The target is an SH3b domain-containing protein from Pontibacter. Its binding site is made of strands and neighbouring loops, with a mix of aromatic, aliphatic and polar side chains.

Target sequence: MTCSFFCLSSCSGGGNDVQDGEQVTIASETGQPTPLPADVIYSAKPLINGRLYSKPNFEASSLAYFDTAQSIHILDTSNTMFVRARILQDTSSYTGYVPKTILPEQKQ

The starting design is a helical minibinder of 93 residues: SFRRRLRLARRRQKREIKKIMKILRKMKKKGASKKELGKEFRRLGRKFSRIQAKIQAGLNAIPGVTQKEKNEIMDMLHEFMKELFKLNFELLQ

Modelled complex:
């Protein structure tokens, strides 16, 4: 007797009637299975696609590009306009700067 | 069409930045502190980013959008974000 829910093979057949950007409910702030590194203040996903800059200004070179699915680890918020942040892409880690205006508002 | 929608998106972003400029200049004229102006700039800037996200999604959804056109969308968003931050330098530092 086993709902053997796991062995209901096929439960994943064409359930994708949603093709457009159904809002992805990602609980990025709470209940994360992987603990954040000690130097990370919090994690957030950007509101729009963007660039990770080498310096806290828009004239700096881009270290990496990201889309709205990118998890961004925030390291320092002391600059009024940019955060210092880290992203992981594939097996590479990049540290740089992201404008605060493309990140969700954070609660205290 | 992509070109037409791109032009409309540019106009909308210019209008939104002008609205933000008006709000912040009015606050400064009424004596708001740098801290108050900075907080409001970030709040209005996030609203602007959400508008940009809708523009990006709408343009990327056009059938047949090429990678070159996707790059143009990103360049446009980048340029208007720079324009918005120049306002911040002017008002706040």
């Amino acid at each position: 007797m086993t709902c053997s829910f796991f062995c209901l093979s096929s439960c994943s057949g064409g359930g994708n009637d949603v093709q457009d950007g159904e809002q992805v409910t990602i609980a990025s702030e709470t209940g994360q299975p992987t603990p954040l590194p000690a130097d990370v203040i919090y994690s957030a996903k950007p509101l729009i696609n963007g660039r990770l800059y080498s310096k806290p200004n828009f004239e700096a070179s881009s270290l990496a590009y990201f889309d709205t699915a990118q998890s961004i680890h925030i390291l320092d918020t002391s600059n009024t306009m940019f955060v210092r942040a880290r992203i992981l892409q594939d097996t590479s880690s990049y540290t740089g700067y992201v404008p605060k205006t493309i990140l969700p508002e954070q609660k205290q | 069409s992509f070109r037409r929608r791109l032009r409309l998106a540019r106009r909308r972003q210019k209008r939104e930045i002008k609205k933000i400029m008006k709000i912040l200049r009015k606050m400064k004229k009424k004596g708001a502190s740098k801290k108050e102006l900075g907080k409001e700039f970030r709040r209005l800037g996030r609203k602007f980013s959400r508008i940009q996200a809708k523009i990006q999604a709408g343009l990327n959804a056009i059938p047949g959008v090429t990678q070159k056109e996707k790059n143009e969308i990103m360049d446009m968003l980048h340029e208007f974000m720079k324009e918005l931050f120049k306002l911040n330098f002017e008002l706040l530092q």

Binder helix 2 lies against target Leu47 to Asn49, Thr80, Met81 and the loop from Lys100 to Glu105, while helix 3 reaches target Arg51, Tyr53, Phe58 and their neighbours. All structures and outcomes here are computed predictions, untested by experiment. Each variant adds a binder mutation to the reference, the best design so far.

Q: Say whether Arg50 to Ala, in helix 2, raises binding.

A: It doesn't; it lowers predicted binding, and the starting design remains the reference. Arg50 rests against target Leu47, whereas alanine makes no lasting contact, probably because it is too short.

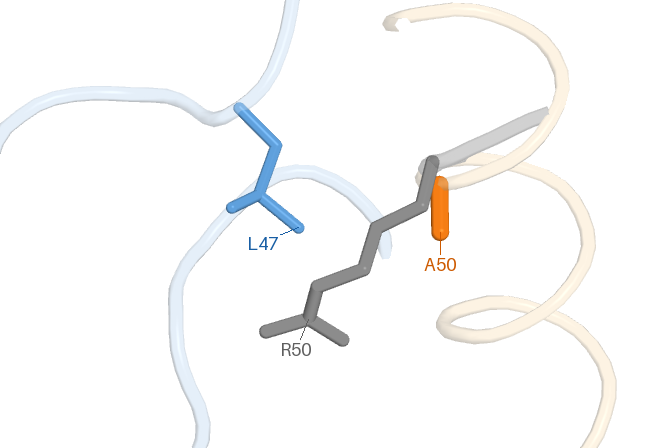
Arg50 to Ala near target Leu47, with the old side chain in gray, the new one in orange and the target in blue. Dashes in these pictures mark polar contacts in a single prediction; the discussion ignores those that don't recur across predictions.

Q: Does Arg42 to Leu, in helix 2, weaken the interaction between the binder and the target?

A: No, the modelled interaction tightens, and this variant becomes the reference. Arginine hydrogen-bonds to the backbone of target Thr80 and lies against Lys100. Leucine gives up that bond, keeps target Lys100 and adds target Met81. A nonpolar side chain plausibly suits methionine and the hydrocarbon stem of lysine.

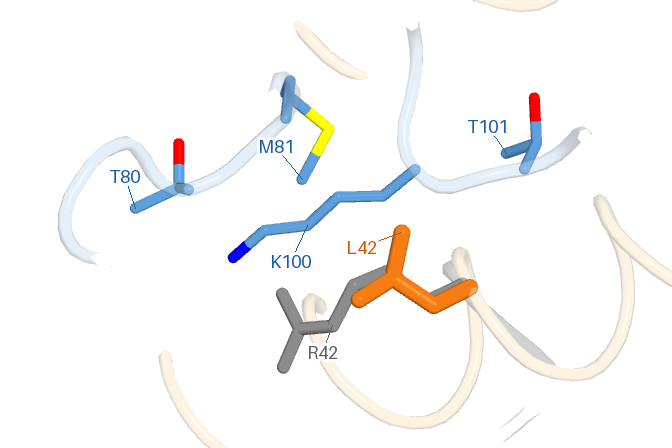
Arg42 to Leu, with target Thr80, Met81, Lys100 and Thr101.

Q: Assess whether Arg50 to Glu damages binding to the target.

A: It doesn't; predicted binding is stable, and the reference keeps arginine. Glutamate only grazes target Leu47, where arginine makes firmer contact. Since alanine does harm and charge reversal does not, side-chain length may matter more here than charge.

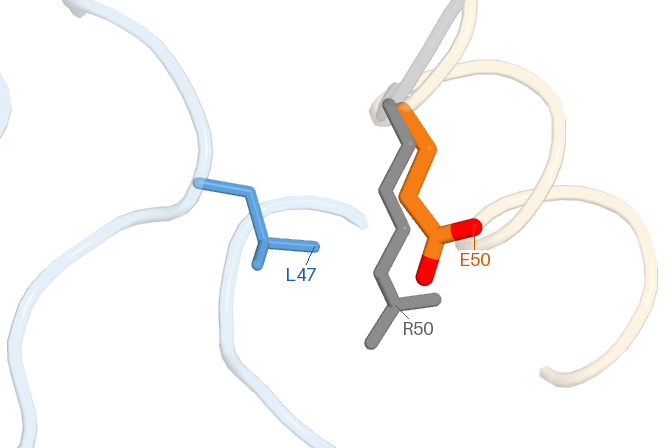
Arg50 to Glu, beside target Leu47.

Q: Does Gly45 to Pro, in helix 2, impair binding to the target?

A: Yes, predicted binding is severely impaired, so glycine stays. Gly45 just brushes target Thr101, and with proline the binder cannot be placed reliably. Proline may distort the helix or crowd the target, but there are no dependable contacts to confirm either.

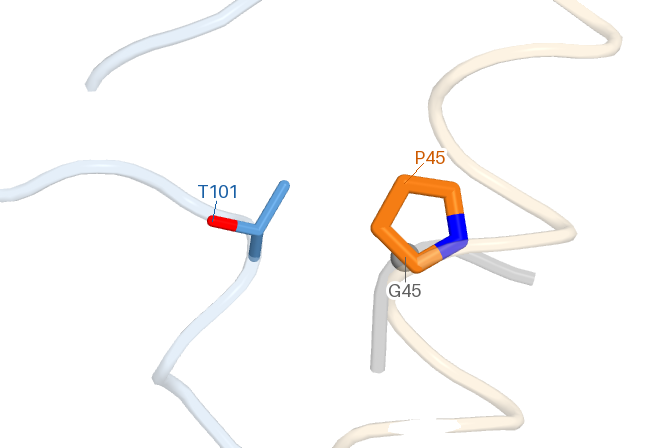
Gly45 to Pro, with target Thr101.

Q: After Leu6 to Phe, in helix 1, does the binder bind the target more or less avidly?

A: Apparently neither; computed binding looks unchanged, and the reference stands. Neither side chain makes sustained contact with the target, which probably explains the indifference.

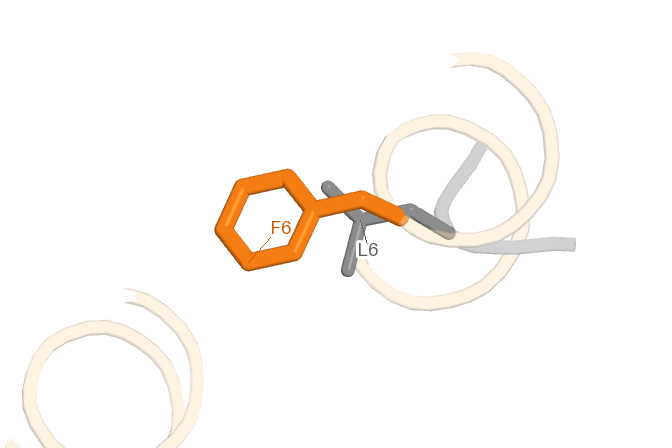
Leu6 to Phe, with no target residue near enough to draw.

Q: Say whether Ala53 to Pro, in helix 2, raises binding.

A: It doesn't; it lowers predicted binding sharply and is discarded. Alanine skims target Leu47 and Ile48, while proline sits against Ile48. Proline lacks the backbone hydrogen that helical hydrogen bonding needs, so strain in the helix likely outweighs the closer contact.

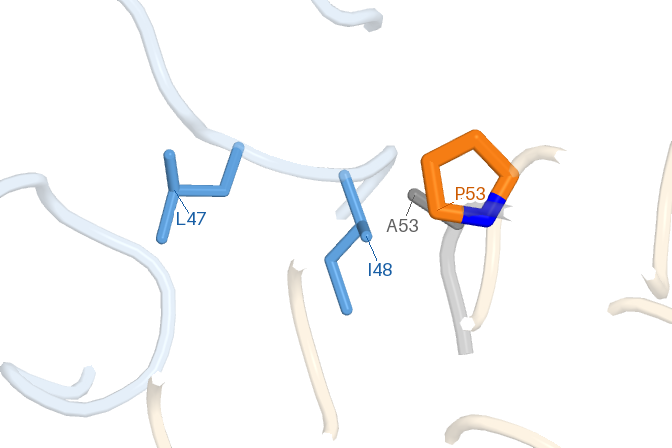
Ala53 to Pro, beside target Leu47 and Ile48.

Q: Does Arg46 to Asp, in helix 2, weaken the interaction?

A: Yes, it weakens the modelled interaction, so arginine stays. Arg46 lies along target Thr101 and Glu105 and hydrogen-bonds to the backbone of Leu103. Aspartate makes only glancing contact with this loop, and its charge may be unwelcome near Glu105. Added contacts from binder Ser49 and Gln56 do not make up the difference.

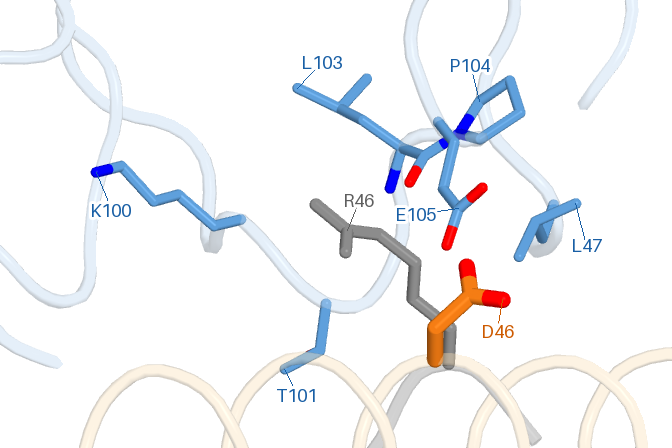
Arg46 to Asp, with target Leu47, Lys100, Thr101 and Leu103 to Glu105.

Q: Assess whether Gly45 to Gln damages binding to the target.

A: It does; predicted binding suffers badly, and the mutation is dropped. Glutamine presses on target Thr101, which glycine hardly reaches. Some contacts form elsewhere, including a salt bridge from binder Arg46 to target Glu105, but binder Phe41 and Leu42 lose target Met81, and Leu42 also loses target Lys100. The added bulk seems to lever this part of the helix away.

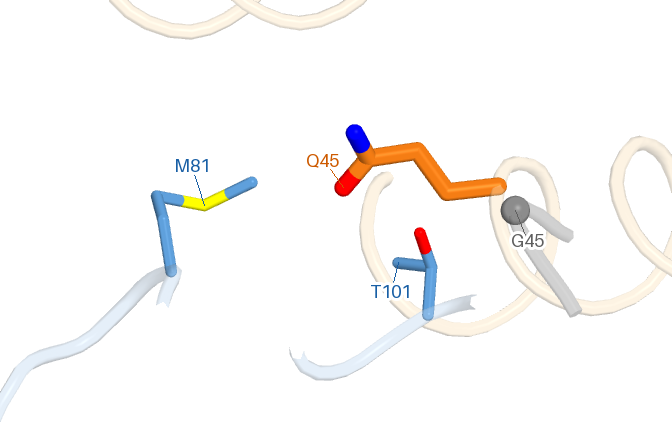
Gly45 to Gln, with target Met81 and Thr101.

Q: Does Gly45 to Leu impair binding of this binder to the target?

A: Yes, computed binding is greatly impaired, and the reference keeps glycine. Its light touch on target Thr101 gives way to a complex too uncertain to interpret. Leucine and glutamine both suit helices, so lack of room is the likeliest explanation shared with proline.

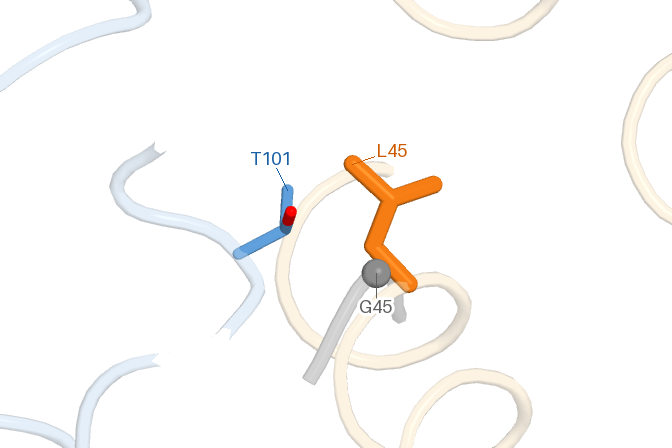
Gly45 to Leu, with target Thr101.

Q: After Phe41 to Tyr, in helix 2, does the binder bind more or less avidly?

A: Neither, it seems; predicted binding is about the same, and phenylalanine stays. Either ring leans on target Met81, suggesting that the hydroxyl is simply tolerated. Elsewhere, binder Ser49 gains target Ile102, while binder Phe85 loses target Pro99 and Thr101.

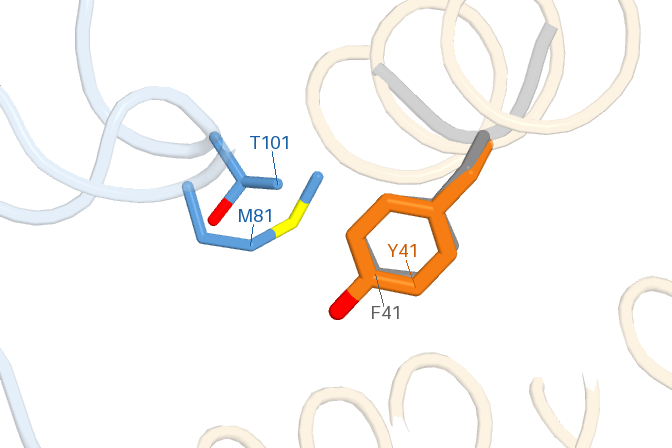
Phe41 to Tyr, near target Met81 and Thr101.

Q: Say whether Gly38 to Asp, in helix 2, raises binding.

A: It does in the prediction, and Asp38 joins Leu42 in the reference. Glycine has no persistent contact here, whereas aspartate reaches target Met81. The gain may come from that contact or from replacing a flexible glycine within a helix. Meanwhile, the binder's own Met81 shifts from target Ile102 to Thr101, and binder Asn88 eases off target Met81.

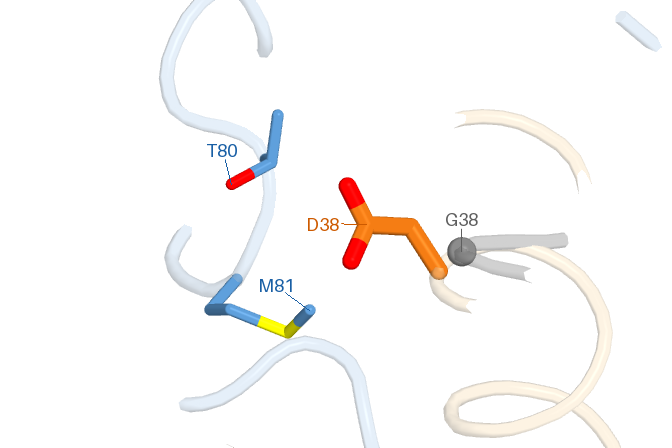
Gly38 to Asp, beside target Thr80 and Met81.

Q: Does Phe85 to Asp, in helix 3, weaken the interaction between the binder and the target?

A: Yes, it weakens the modelled interaction drastically, so phenylalanine is kept. The ring nestles among target Phe58, Met81, Phe82, Pro99 and Thr101, of which aspartate retains only Phe58. It probably leaves this largely nonpolar patch underfilled while placing a charge there, and small contact gains elsewhere do not compensate.

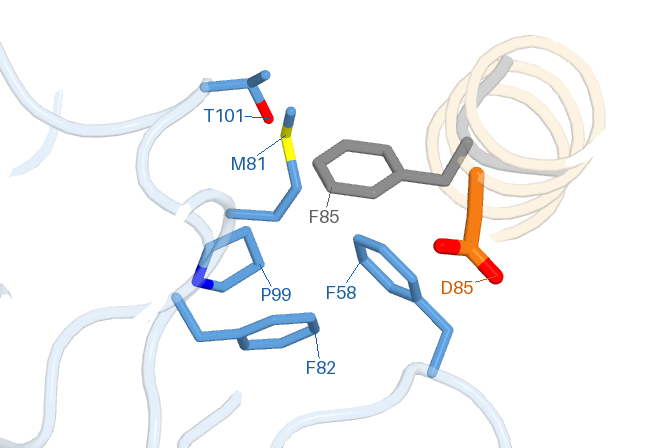
Phe85 to Asp, with target Phe58, Met81, Phe82, Pro99 and Thr101.

Q: Assess whether Asn88 to Tyr, in helix 3, damages binding.

A: It doesn't; predicted binding holds steady, and the reference is unchanged. Tyrosine settles against target Met81, which asparagine only grazes, and binder Phe89 joins it. Losses may offset this: binder Gln56 leaves target Asn49, binder Phe85 leaves target Phe82, and binder Lys82 loses its salt bridge to target Glu59.

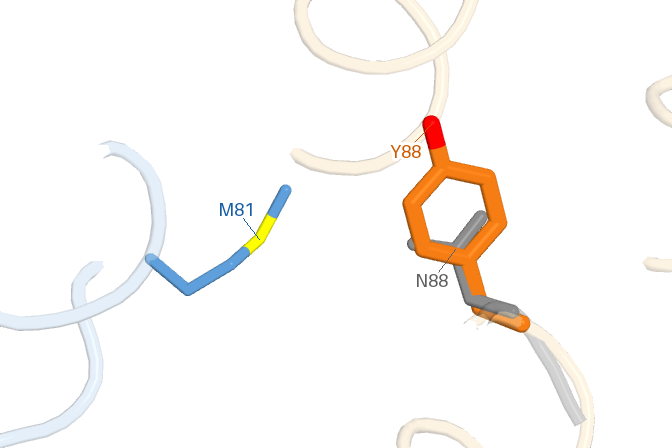
Asn88 to Tyr, beside target Met81.

Q: Does Met81 to His, in the binder's helix 3, impair binding?

A: No; computed binding is left intact, though without a gain the mutation is not adopted. Methionine touches target Phe58 and Thr101. Histidine keeps Phe58 and hydrogen-bonds to Thr101, while binder Gln56 loses contact with target Asn49. The position appears to accept a polar side chain.

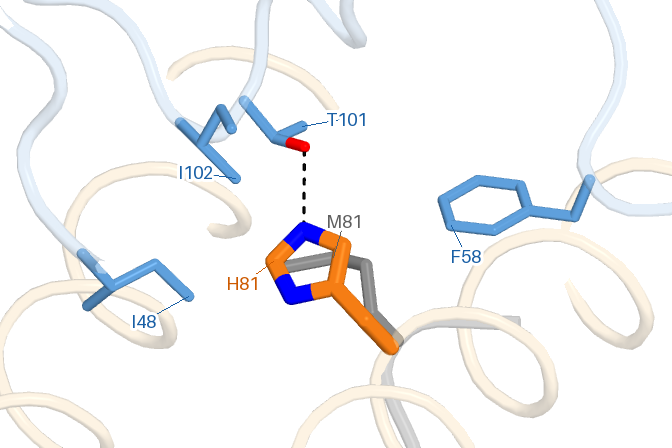
Binder Met81 to His, with target Ile48, Phe58, Thr101 and Ile102.

Q: After Ser49 to Leu, in helix 2, does the binder bind more or less avidly?

A: Apparently neither; predicted binding looks unchanged, and serine stays. Serine touches target Leu47 and hydrogen-bonds to the backbone of Thr101. Leucine instead fits against target Ile48, Thr101 and Ile102, with mixed gains and losses elsewhere. Its nonpolar contact may roughly repay the missing hydrogen bond.

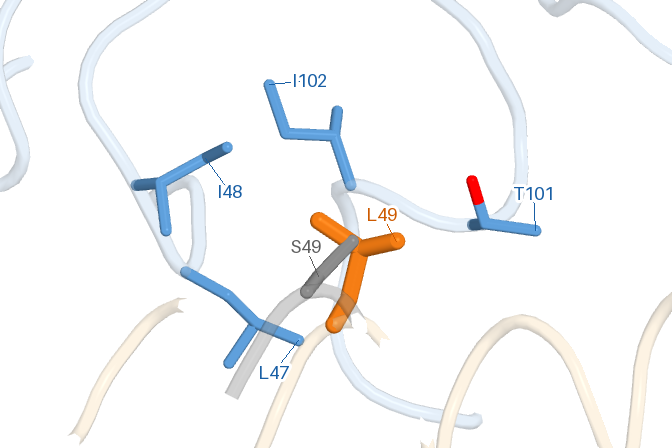
Ser49 to Leu, among target Leu47, Ile48, Thr101 and Ile102.

Q: Say whether Leu42 to Asp raises binding.

A: It doesn't; predicted binding falls steeply, so leucine remains. Leucine lies against target Met81 and Lys100, whereas aspartate merely skims Thr80, Lys100 and Thr101. Binder Asp38 and Phe41 also lose target Met81, and binder Arg46 loses a hydrogen bond to the backbone of target Lys100. Together with the arginine comparison, this suggests that nonpolar surface serves better here than either charge.

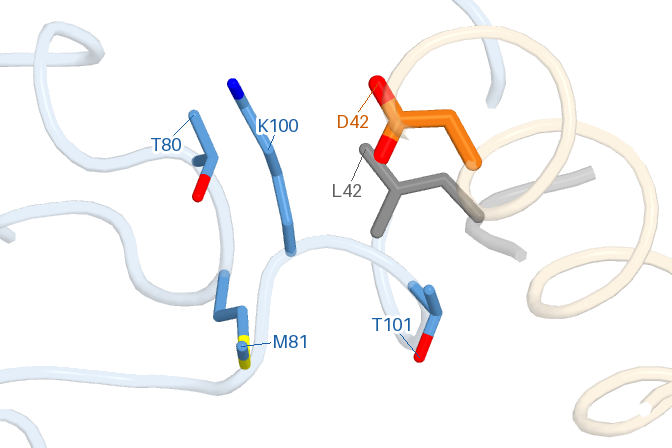
Leu42 to Asp, with target Thr80, Met81, Lys100 and Thr101.

Q: Does Met81 to Asn in the binder weaken the interaction?

A: No, the modelled interaction tightens, and this variant becomes the reference. Asparagine keeps methionine's contact with target Phe58 but not with Thr101. The gains lie elsewhere: binder Gln56 hydrogen-bonds to the backbone of target Asn49, binder Met74 meets target Gly50, and binder Leu77 meets target Ile48. A side chain smaller than methionine or histidine may let the helices seat better.

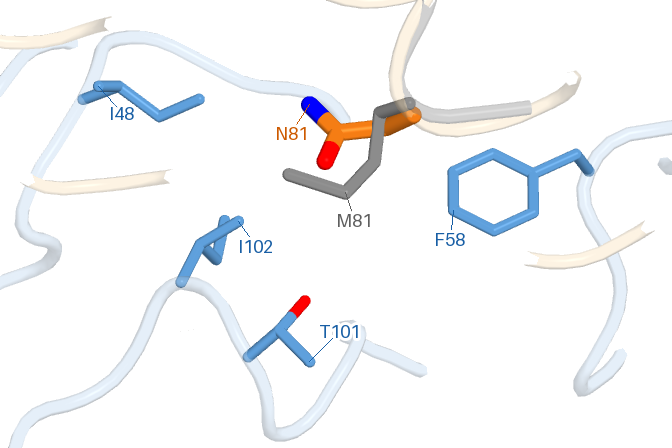
Binder Met81 to Asn, with target Ile48, Phe58, Thr101 and Ile102.

Q: Assess whether Ser49 to Thr damages binding to the target.

A: It doesn't; predicted binding is stable, and the reference keeps serine. Threonine preserves both the contact with target Leu47 and the hydrogen bond to the backbone of Thr101. It also reaches target Ile48 and Ile102, presumably through its extra methyl group, but to no clear benefit.

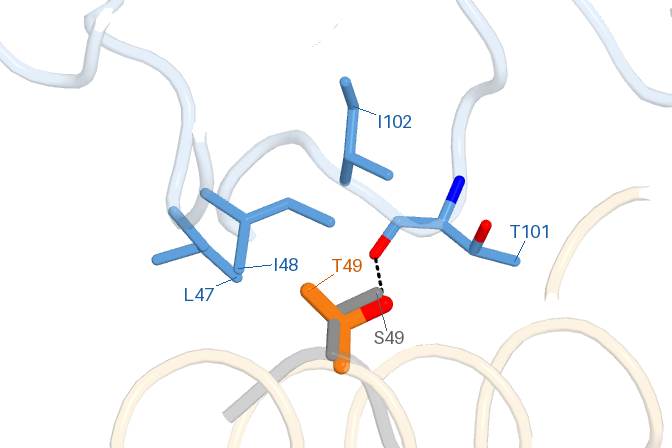
Ser49 to Thr, among target Leu47, Ile48, Thr101 and Ile102.

The best design overall carries Gly38 to Asp, Arg42 to Leu and Met81 to Asn. It is predicted to be far better than the start, and its interface is modelled with confidence.

Final sequence: SFRRRLRLARRRQKREIKKIMKILRKMKKKGASKKELDKEFLRLGRKFSRIQAKIQAGLNAIPGVTQKEKNEIMDMLHEFNKELFKLNFELLQ

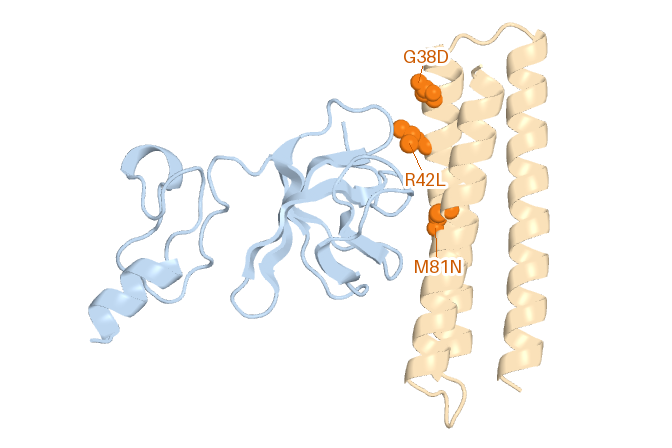
The final complex, with the target in pale blue, the binder in pale orange and the side chains that differ from the start as orange spheres.

Against this target, the predictions favor nonpolar anchors around target Met81: phenylalanine at binder position 85, leucine at 42, and either phenylalanine or tyrosine at 41. Nearby, aspartate does better than glycine at 38. They also favor arginine at 46 to reach the target's loop backbone, a longer side chain than alanine at 50, and a compact asparagine at binder position 81. Position 49 accepts serine, threonine or leucine.

The modelled interface also includes polar links, from binder Gln56 to target Asn49, binder Asp75 to target Arg51, binder His78 to target Arg51 and Tyr53, and binder Lys82 to target Glu59, although no mutation tests them directly.

Finally, the predictions favor keeping glycine at binder position 45, where target Thr101 appears to leave little room, and avoiding proline at 45 or 53 and aspartate at 42, 46 or 85.